# Side-chain changes in a minibinder against IcmL (DotI)

The starting design was a 68-residue minibinder that laid two helices and an N-terminal loop across a largely β-stranded face of IcmL (DotI), from Legionellaceae. All structures and binding effects described here were predicted computationally, and none is an experimental result.

Target sequence: MKSLLQKTLLYLVLATSSLNLYAQTDAEVCQWVKQIILNTLSIDYNYKFKDHVAFRKNYSDNAWNAIFVFLGGYVKIVRAQHLTLNPKFATDPFVESEGVSNGVHYWRVDSVVLVPELNEMVAFSMVVTKPFDRFIIQSVDMVKKDNP

Starting binder: SKFSFMTEEAQKRMVREAIKQIRGELKMKLSEEQKEVLRQTLKIVYRDYPEVLSKESFEELMRKLENN

Here is the predicted structure of the unmutated complex.
Amino acid sequence: MKSLLQKTLLYLVLATSSLNLYAQTDAEVCQWVKQIILNTLSIDYNYKFKDHVAFRKNYSDNAWNAIFVFLGGYVKIVRAQHLTLNPKFATDPFVESEGVSNGVHYWRVDSVVLVPELNEMVAFSMVVTKPFDRFIIQSVDMVKKDNP
Amino acid sequence: SKFSFMTEEAQKRMVREAIKQIRGELKMKLSEEQKEVLRQTLKIVYRDYPEVLSKESFEELMRKLENN
Repeated sequence: MKSLLQKTLLYLVLATSSLNLYAQTDAEVCQWVKQIILNTLSIDYNYKFKDHVAFRKNYSDNAWNAIFVFLGGYVKIVRAQHLTLNPKFATDPFVESEGVSNGVHYWRVDSVVLVPELNEMVAFSMVVTKPFDRFIIQSVDMVKKDNP
Repeated sequence: SKFSFMTEEAQKRMVREAIKQIRGELKMKLSEEQKEVLRQTLKIVYRDYPEVLSKESFEELMRKLENN
């Protein structure tokens, strides 16, 4: 009869440990995303594409293509107006949801970023995984409202 | 916009979360730089998401920010 109680206690320990691990990892992934967004969006009028090559490894090809197209629009404005962008987080990144897809654990991390120099606010929603003990952004959804 | 893949409801939820976080931050003393970030953010939210932030709530938050 002791084996059932021991198994029940083990399951409770495993469940409790899993919740604590996810809480620690949520903060870690949010802090990592925060730094990636700041590094990616901090551009100035001297920006060259090769200055961002080191950051490309943090993105899947699809996520990088989305960022590249989005950033190209900002590069155009920044060059034309001789700006330096200093992005600020209107909200800290937070885990909106997480789960498992095809055996791979993921986080959906949402954030809202203010670009003061452009008077714009950008909403980012990013799917992040951690294969081989390194975070990678697998997809990026982003939106900003155009002024009428 | 050509970059928007996010649903309108998802956008509104993210903006509501931003307002909730701003209300929490206003309970603490903020630096002048932090206040300027929040001031610009609130103005953009009121401009772009008026369905999420009423005039009354916008004026309340701006007043709380000024009095911080």

The binder's loop residues F5 and M6 rested near target D141, while M14 in helix 1 met target D110, V112 and A123. Helix 2 ran from a salt bridge between its E33 and target K88, past hydrogen bonds from its Q40 to target P116 and N119, to contacts around target M121 and K145.

## 1. M14K/R47Q/Y49D

M14K/R47Q/Y49D badly underperformed the starting design, the initial reference, in silico. It could not be placed reliably on the target. Binder M14 and Y49 had covered partly nonpolar surface, including target V112 and M121, where charges are plausibly costly. Binder R47 had supplied a hydrogen bond to the target backbone.

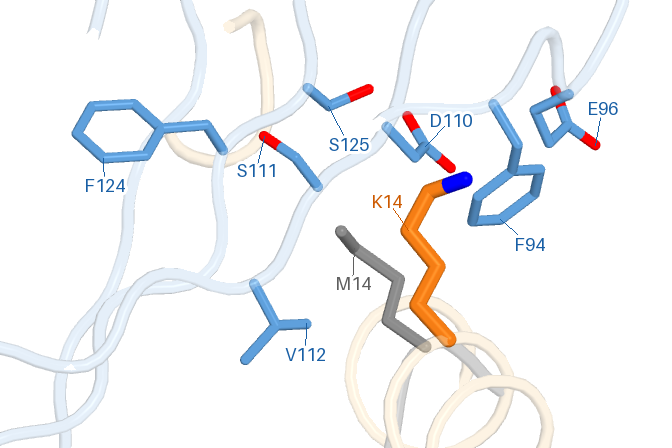
M14K overlaid on the reference pose near target D110 and V112, with the old side chain gray, the new one orange and target residues blue. The close-ups each come from a single predicted structure, whose polar contacts are dashed; some don't hold up in repeat predictions, and the text doesn't count them.

## 2. Q40K/D48N

Q40K/D48N was strongly disfavored by the calculation, and no dependable pose emerged. Glutamine both donates and accepts hydrogen bonds, whereas lysine only donates, so K40 may have been a poor partner for target P116 and N119. The effect of D48N could not be separated.

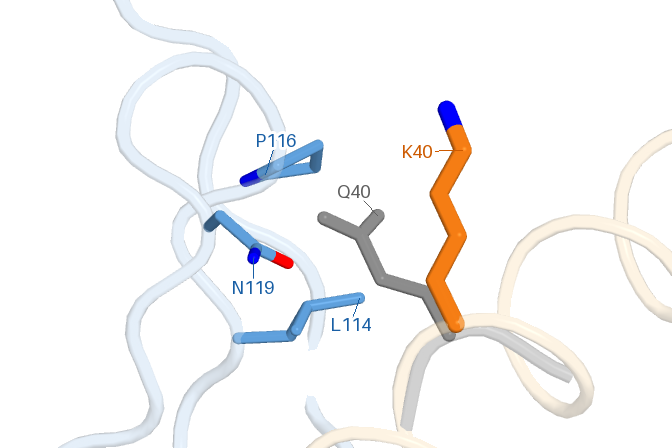
Q40K superimposed on the reference pose beside target L114, P116 and N119.

## 3. V15M/T41W/R47Y

Computed binding fell sharply with V15M/T41W/R47Y, and the binder's placement became uncertain. Its small T41 had sat against target A90, where an indole probably lacked room. Enlarging binder V15 near target M121, or replacing R47, could also have contributed.

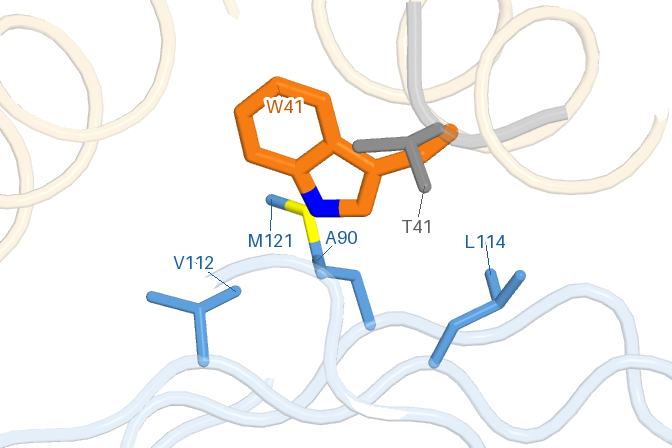
T41W overlaid on the reference pose among target A90, V112, L114 and M121.

## 4. M14I/L38S

With M14I/L38S the modelled interface improved greatly, and this variant became the reference. Binder I14 kept only target D110, but binder M6 gained target F124 and S125, and binder A18 reached target V112. The shorter isoleucine may have let its neighbors settle closer. Binder position 38 made no consistent contact before or after, though neither change was tested alone.

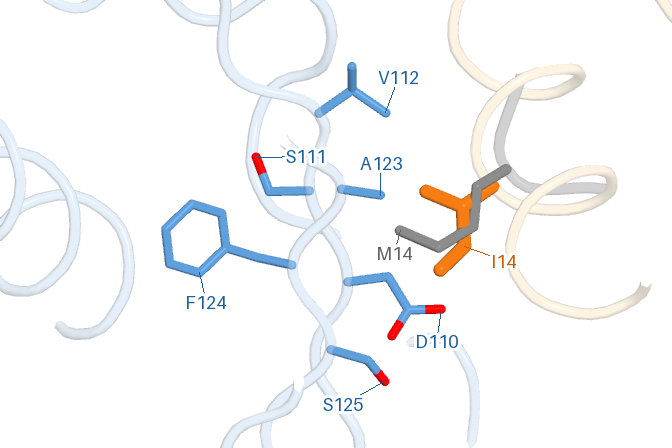
M14I beside target D110, V112, F124 and S125.

## 5. E33P/Q40R

E33P/Q40R was predicted to destabilize the complex severely. Proline removed the salt bridge to target K88. Arginine still met target L114 but lost the hydrogen bonds to P116 and N119, and binder I44 lost target N119 and E120. Helix 2 appeared to have shed important polar anchors.

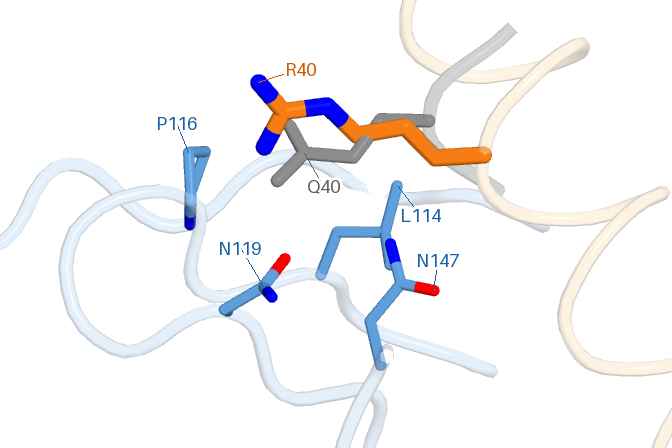
Q40R near target L114, P116 and N119.

## 6. F5Y/I14H

F5Y/I14H underperformed the reference in silico. Binder Y5 only grazed target D141, as phenylalanine had. H14 added target V112, A123 and a hydrogen bond to the F124 backbone, but binder M6 lost target S125 and binder A18 lost target V112. Like methionine, histidine may have made its own contacts at its neighbors' expense.

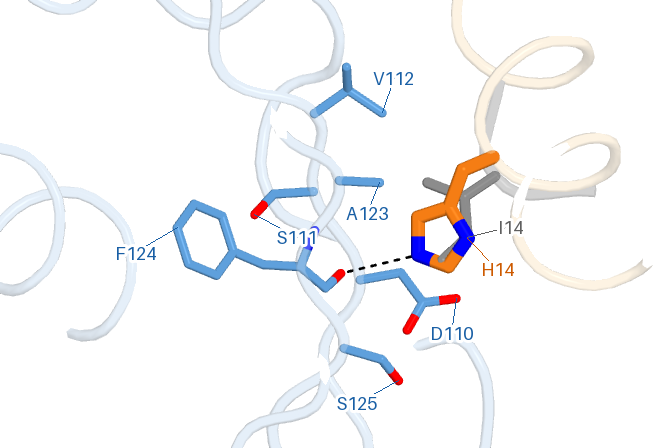
I14H against target D110, V112, A123 and F124.

## 7. K2E/T41W

The calculation heavily disfavored K2E/T41W and gave no trustworthy pose. Binder K2 had no persistent target contact to lose. Since T41W had now fared poorly with different accompanying changes, crowding near target A90 was the likelier explanation.

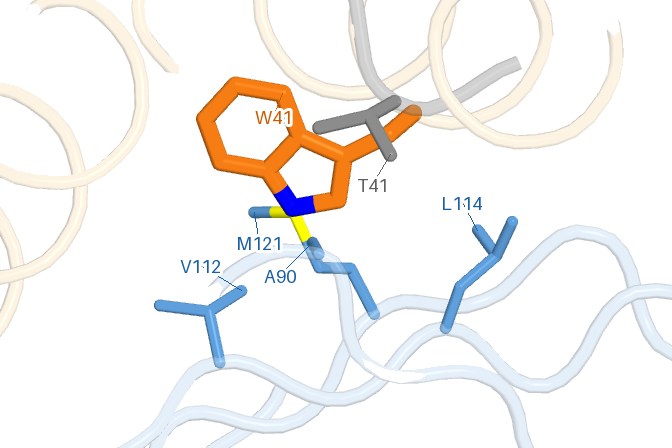
T41W placed on the reference pose near target A90, L114 and M121.

## 8. Q11R/E33S/Q40I

The modelled interface deteriorated markedly with Q11R/E33S/Q40I. Binder R11 retained target V143 but brought positive charge close to target K145. Serine gave up the salt bridge to target K88, and isoleucine touched target L114 without being able to replace glutamine's hydrogen bonds. Any of these could have hurt.

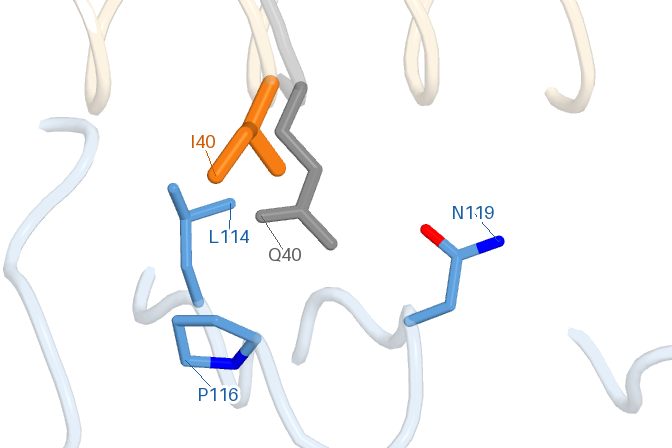
Q40I beside target L114, P116 and N119.

## 9. Q34R/D48N

Computed binding went up with Q34R/D48N, which became the reference. Where binder Q34 had made no lasting contact, the longer arginine hydrogen-bonded to the backbone of target F89 and A90. Binder N48 stayed against target K145 and added a hydrogen bond to the D146 backbone. Both side chains carry donors suited to exposed backbone carbonyls, a plausible source of the gain.

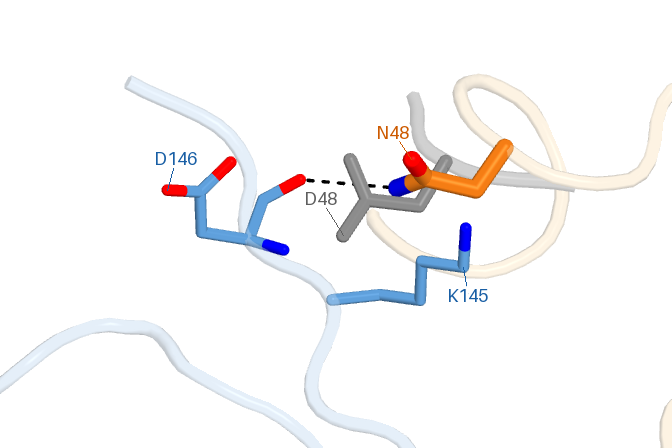
D48N next to target K145 and D146.

## 10. Q11W/R34W

Q11W/R34W underperformed by a wide margin in silico. Binder W11 spread beyond target V143 onto A123, S125, D141 and M142, while W34 lay against target F89 and A90 without arginine's hydrogen bonds. The extra aromatic surface apparently could not make up for those bonds, or was itself poorly accommodated.

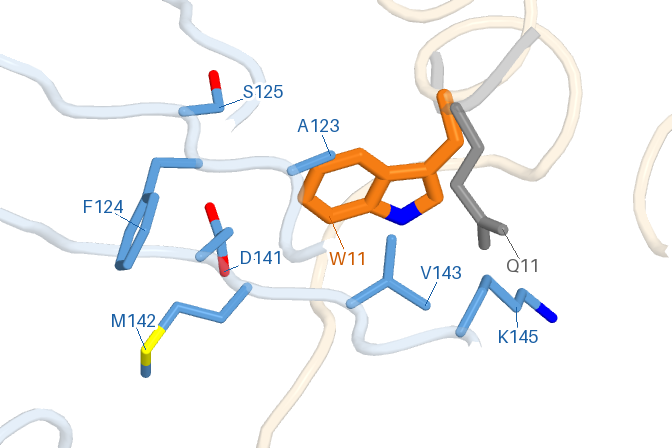
Q11W among target A123, S125, D141, M142 and V143.

## 11. F3L/E33L

F3L/E33L was predicted to destabilize the complex greatly, leaving no reliable pose. Binder F3 had no stable target contact in this reference, so removing the charge that paired with target K88 was the more obvious suspect, although an effect on the loop remained possible.

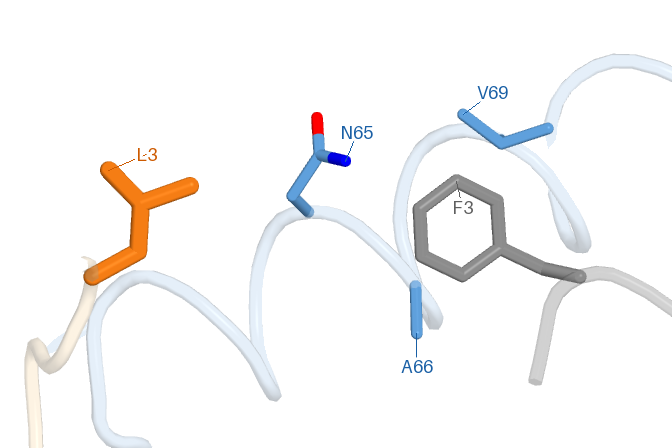
F3L overlaid on the reference pose near target N65, A66 and V69.

## 12. T41V/N48D

T41V/N48D left computed binding essentially unchanged and was not carried forward. Valine, similar in size to threonine, kept target A90 and added L114 and M121, while aspartate lost the hydrogen bond to target D146. A gain and a loss may have cancelled, or both changes may have mattered little.

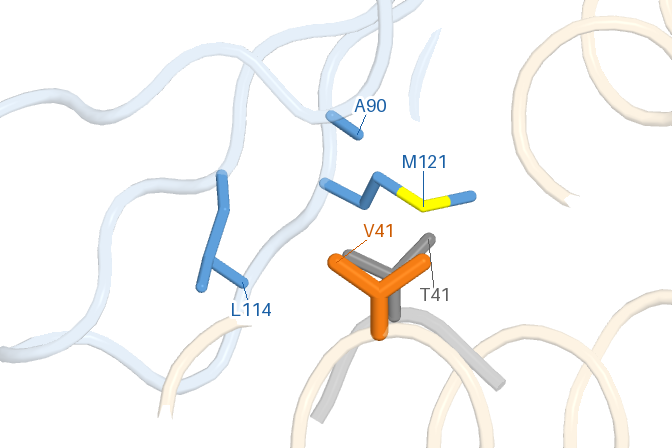
T41V facing target A90, L114 and M121.

## 13. F5T/E17K/S38L

F5T/E17K/S38L outperformed the reference in silico and replaced it. Binder F5 had merely brushed target D141, whereas T5 hydrogen-bonded to it and engaged the target M142 backbone through both side chain and main chain. Binder K17 kept target F94, and the restored L38 lightly touched target A90. The loop's strand-like pairing was the most visible explanation, but no variant isolated it.

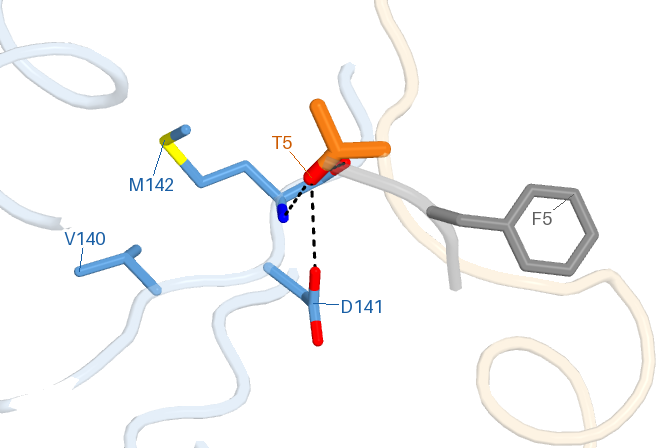
F5T alongside target V140, D141 and M142.

## 14. R34K/L38K

Computed binding went down with R34K/L38K. Binder K34 lost arginine's hold on target F89 and A90, although K38 reached the A90 backbone. Binder Q40 also lost its hydrogen bonds. Positive charge alone seemed insufficient at position 34, perhaps because lysine lacks arginine's broad array of donors.

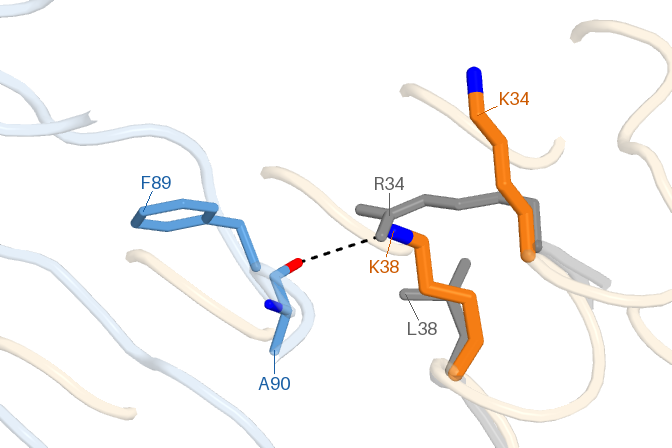
R34K and L38K near target F89 and A90.

## 15. F3V/R13K/Y49Q

F3V/R13K/Y49Q was disfavored by the calculation. In this reference, binder F3 lay against target K144 and paired with its backbone, but V3 only skimmed target M142. Binder Q49 made scant contact with target K145, where tyrosine had rested. K13 preserved the salt bridge to target E96, so the aromatic replacements were the likelier cause.

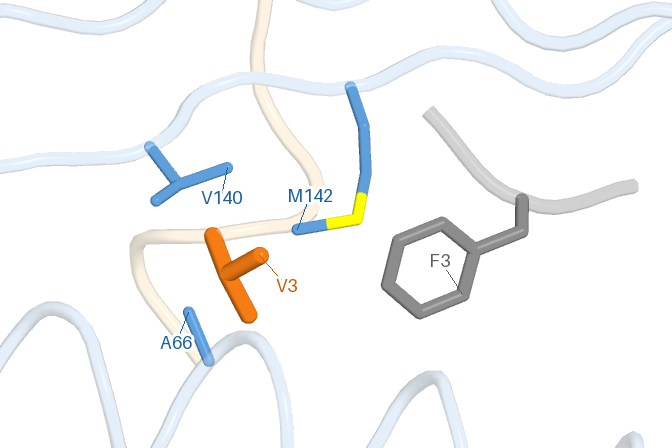
F3V near target A66, V140 and M142, with the reference binder overlaid on the new pose.

## 16. F3V/E33Q/I44F

With F3V/E33Q/I44F the modelled interface deteriorated. Binder V3 again lacked the backbone bond to target K144, and neutral Q33 lost target K88. F44 reached more of the target, including L114 and N119, but binder Q40 lost its hydrogen bonds there, possibly because the ring crowded it.

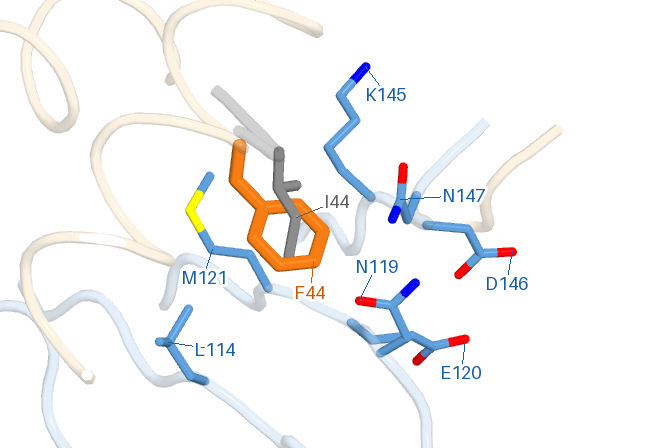
I44F among target L114, N119, E120, M121 and D146.

## 17. M6L/Y49F

M6L/Y49F performed on a par with the reference in silico and was not adopted. Binder L6 kept methionine's contacts except target F124, and F49 still leaned on target K145. Neither the sulfur nor the hydroxyl appeared essential.

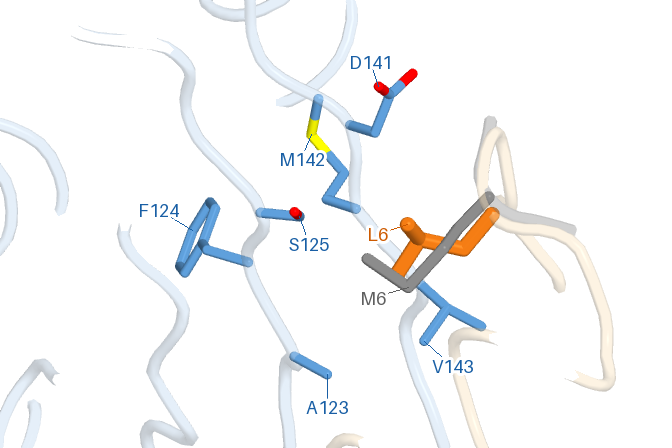
M6L beside target A123, F124, D141 and V143.

## The final design

Variant 13 was the best overall, with predicted binding far above that of the start. It carried F5T/M14I/E17K/Q34R/D48N, position 38 having returned to leucine, and its interface was modelled with confidence.

Final binder: SKFSTMTEEAQKRIVRKAIKQIRGELKMKLSEERKEVLRQTLKIVYRNYPEVLSKESFEELMRKLENN

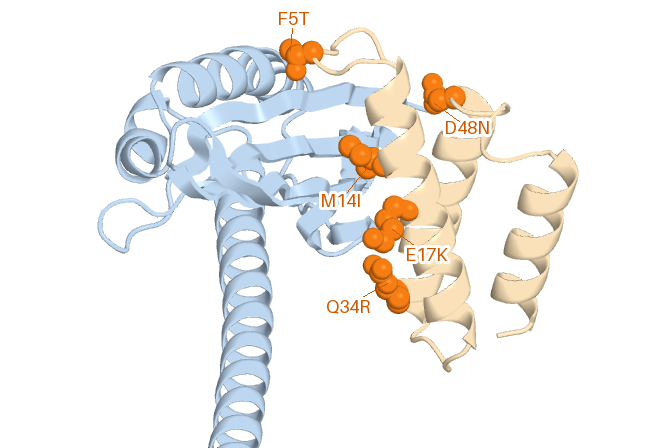
The final complex, with the target pale blue, the binder pale orange and side chains that differ from the start as orange spheres.

## What this target wants from a binder

The predictions favored hydrogen bonds to the target's exposed backbone, arranged around compact nonpolar contacts. Because changes always came in groups, individual preferences remain inferences.

In the binder's N-terminal loop, the favored pattern was F3 and T5 pairing with target K144 and M142, beside methionine or leucine at position 6. In helix 1, designs with isoleucine at 14 fared better than those with methionine, histidine or lysine.

Along helix 2, the calculations favored E33 opposite target K88, R34 at the backbone of target F89 and A90, and Q40 bridging target P116 and N119. Threonine or valine suited binder position 41, isoleucine 44, and an aromatic ring the nearby position 49. The case for N48 was less certain.

The predictions argued against tryptophan at 41, against stripping the polar groups from 33, 34 or 40, and more tentatively against bulkier residues at 11, 14 or 44. Larger side chains repeatedly touched more of the target while computed binding went down.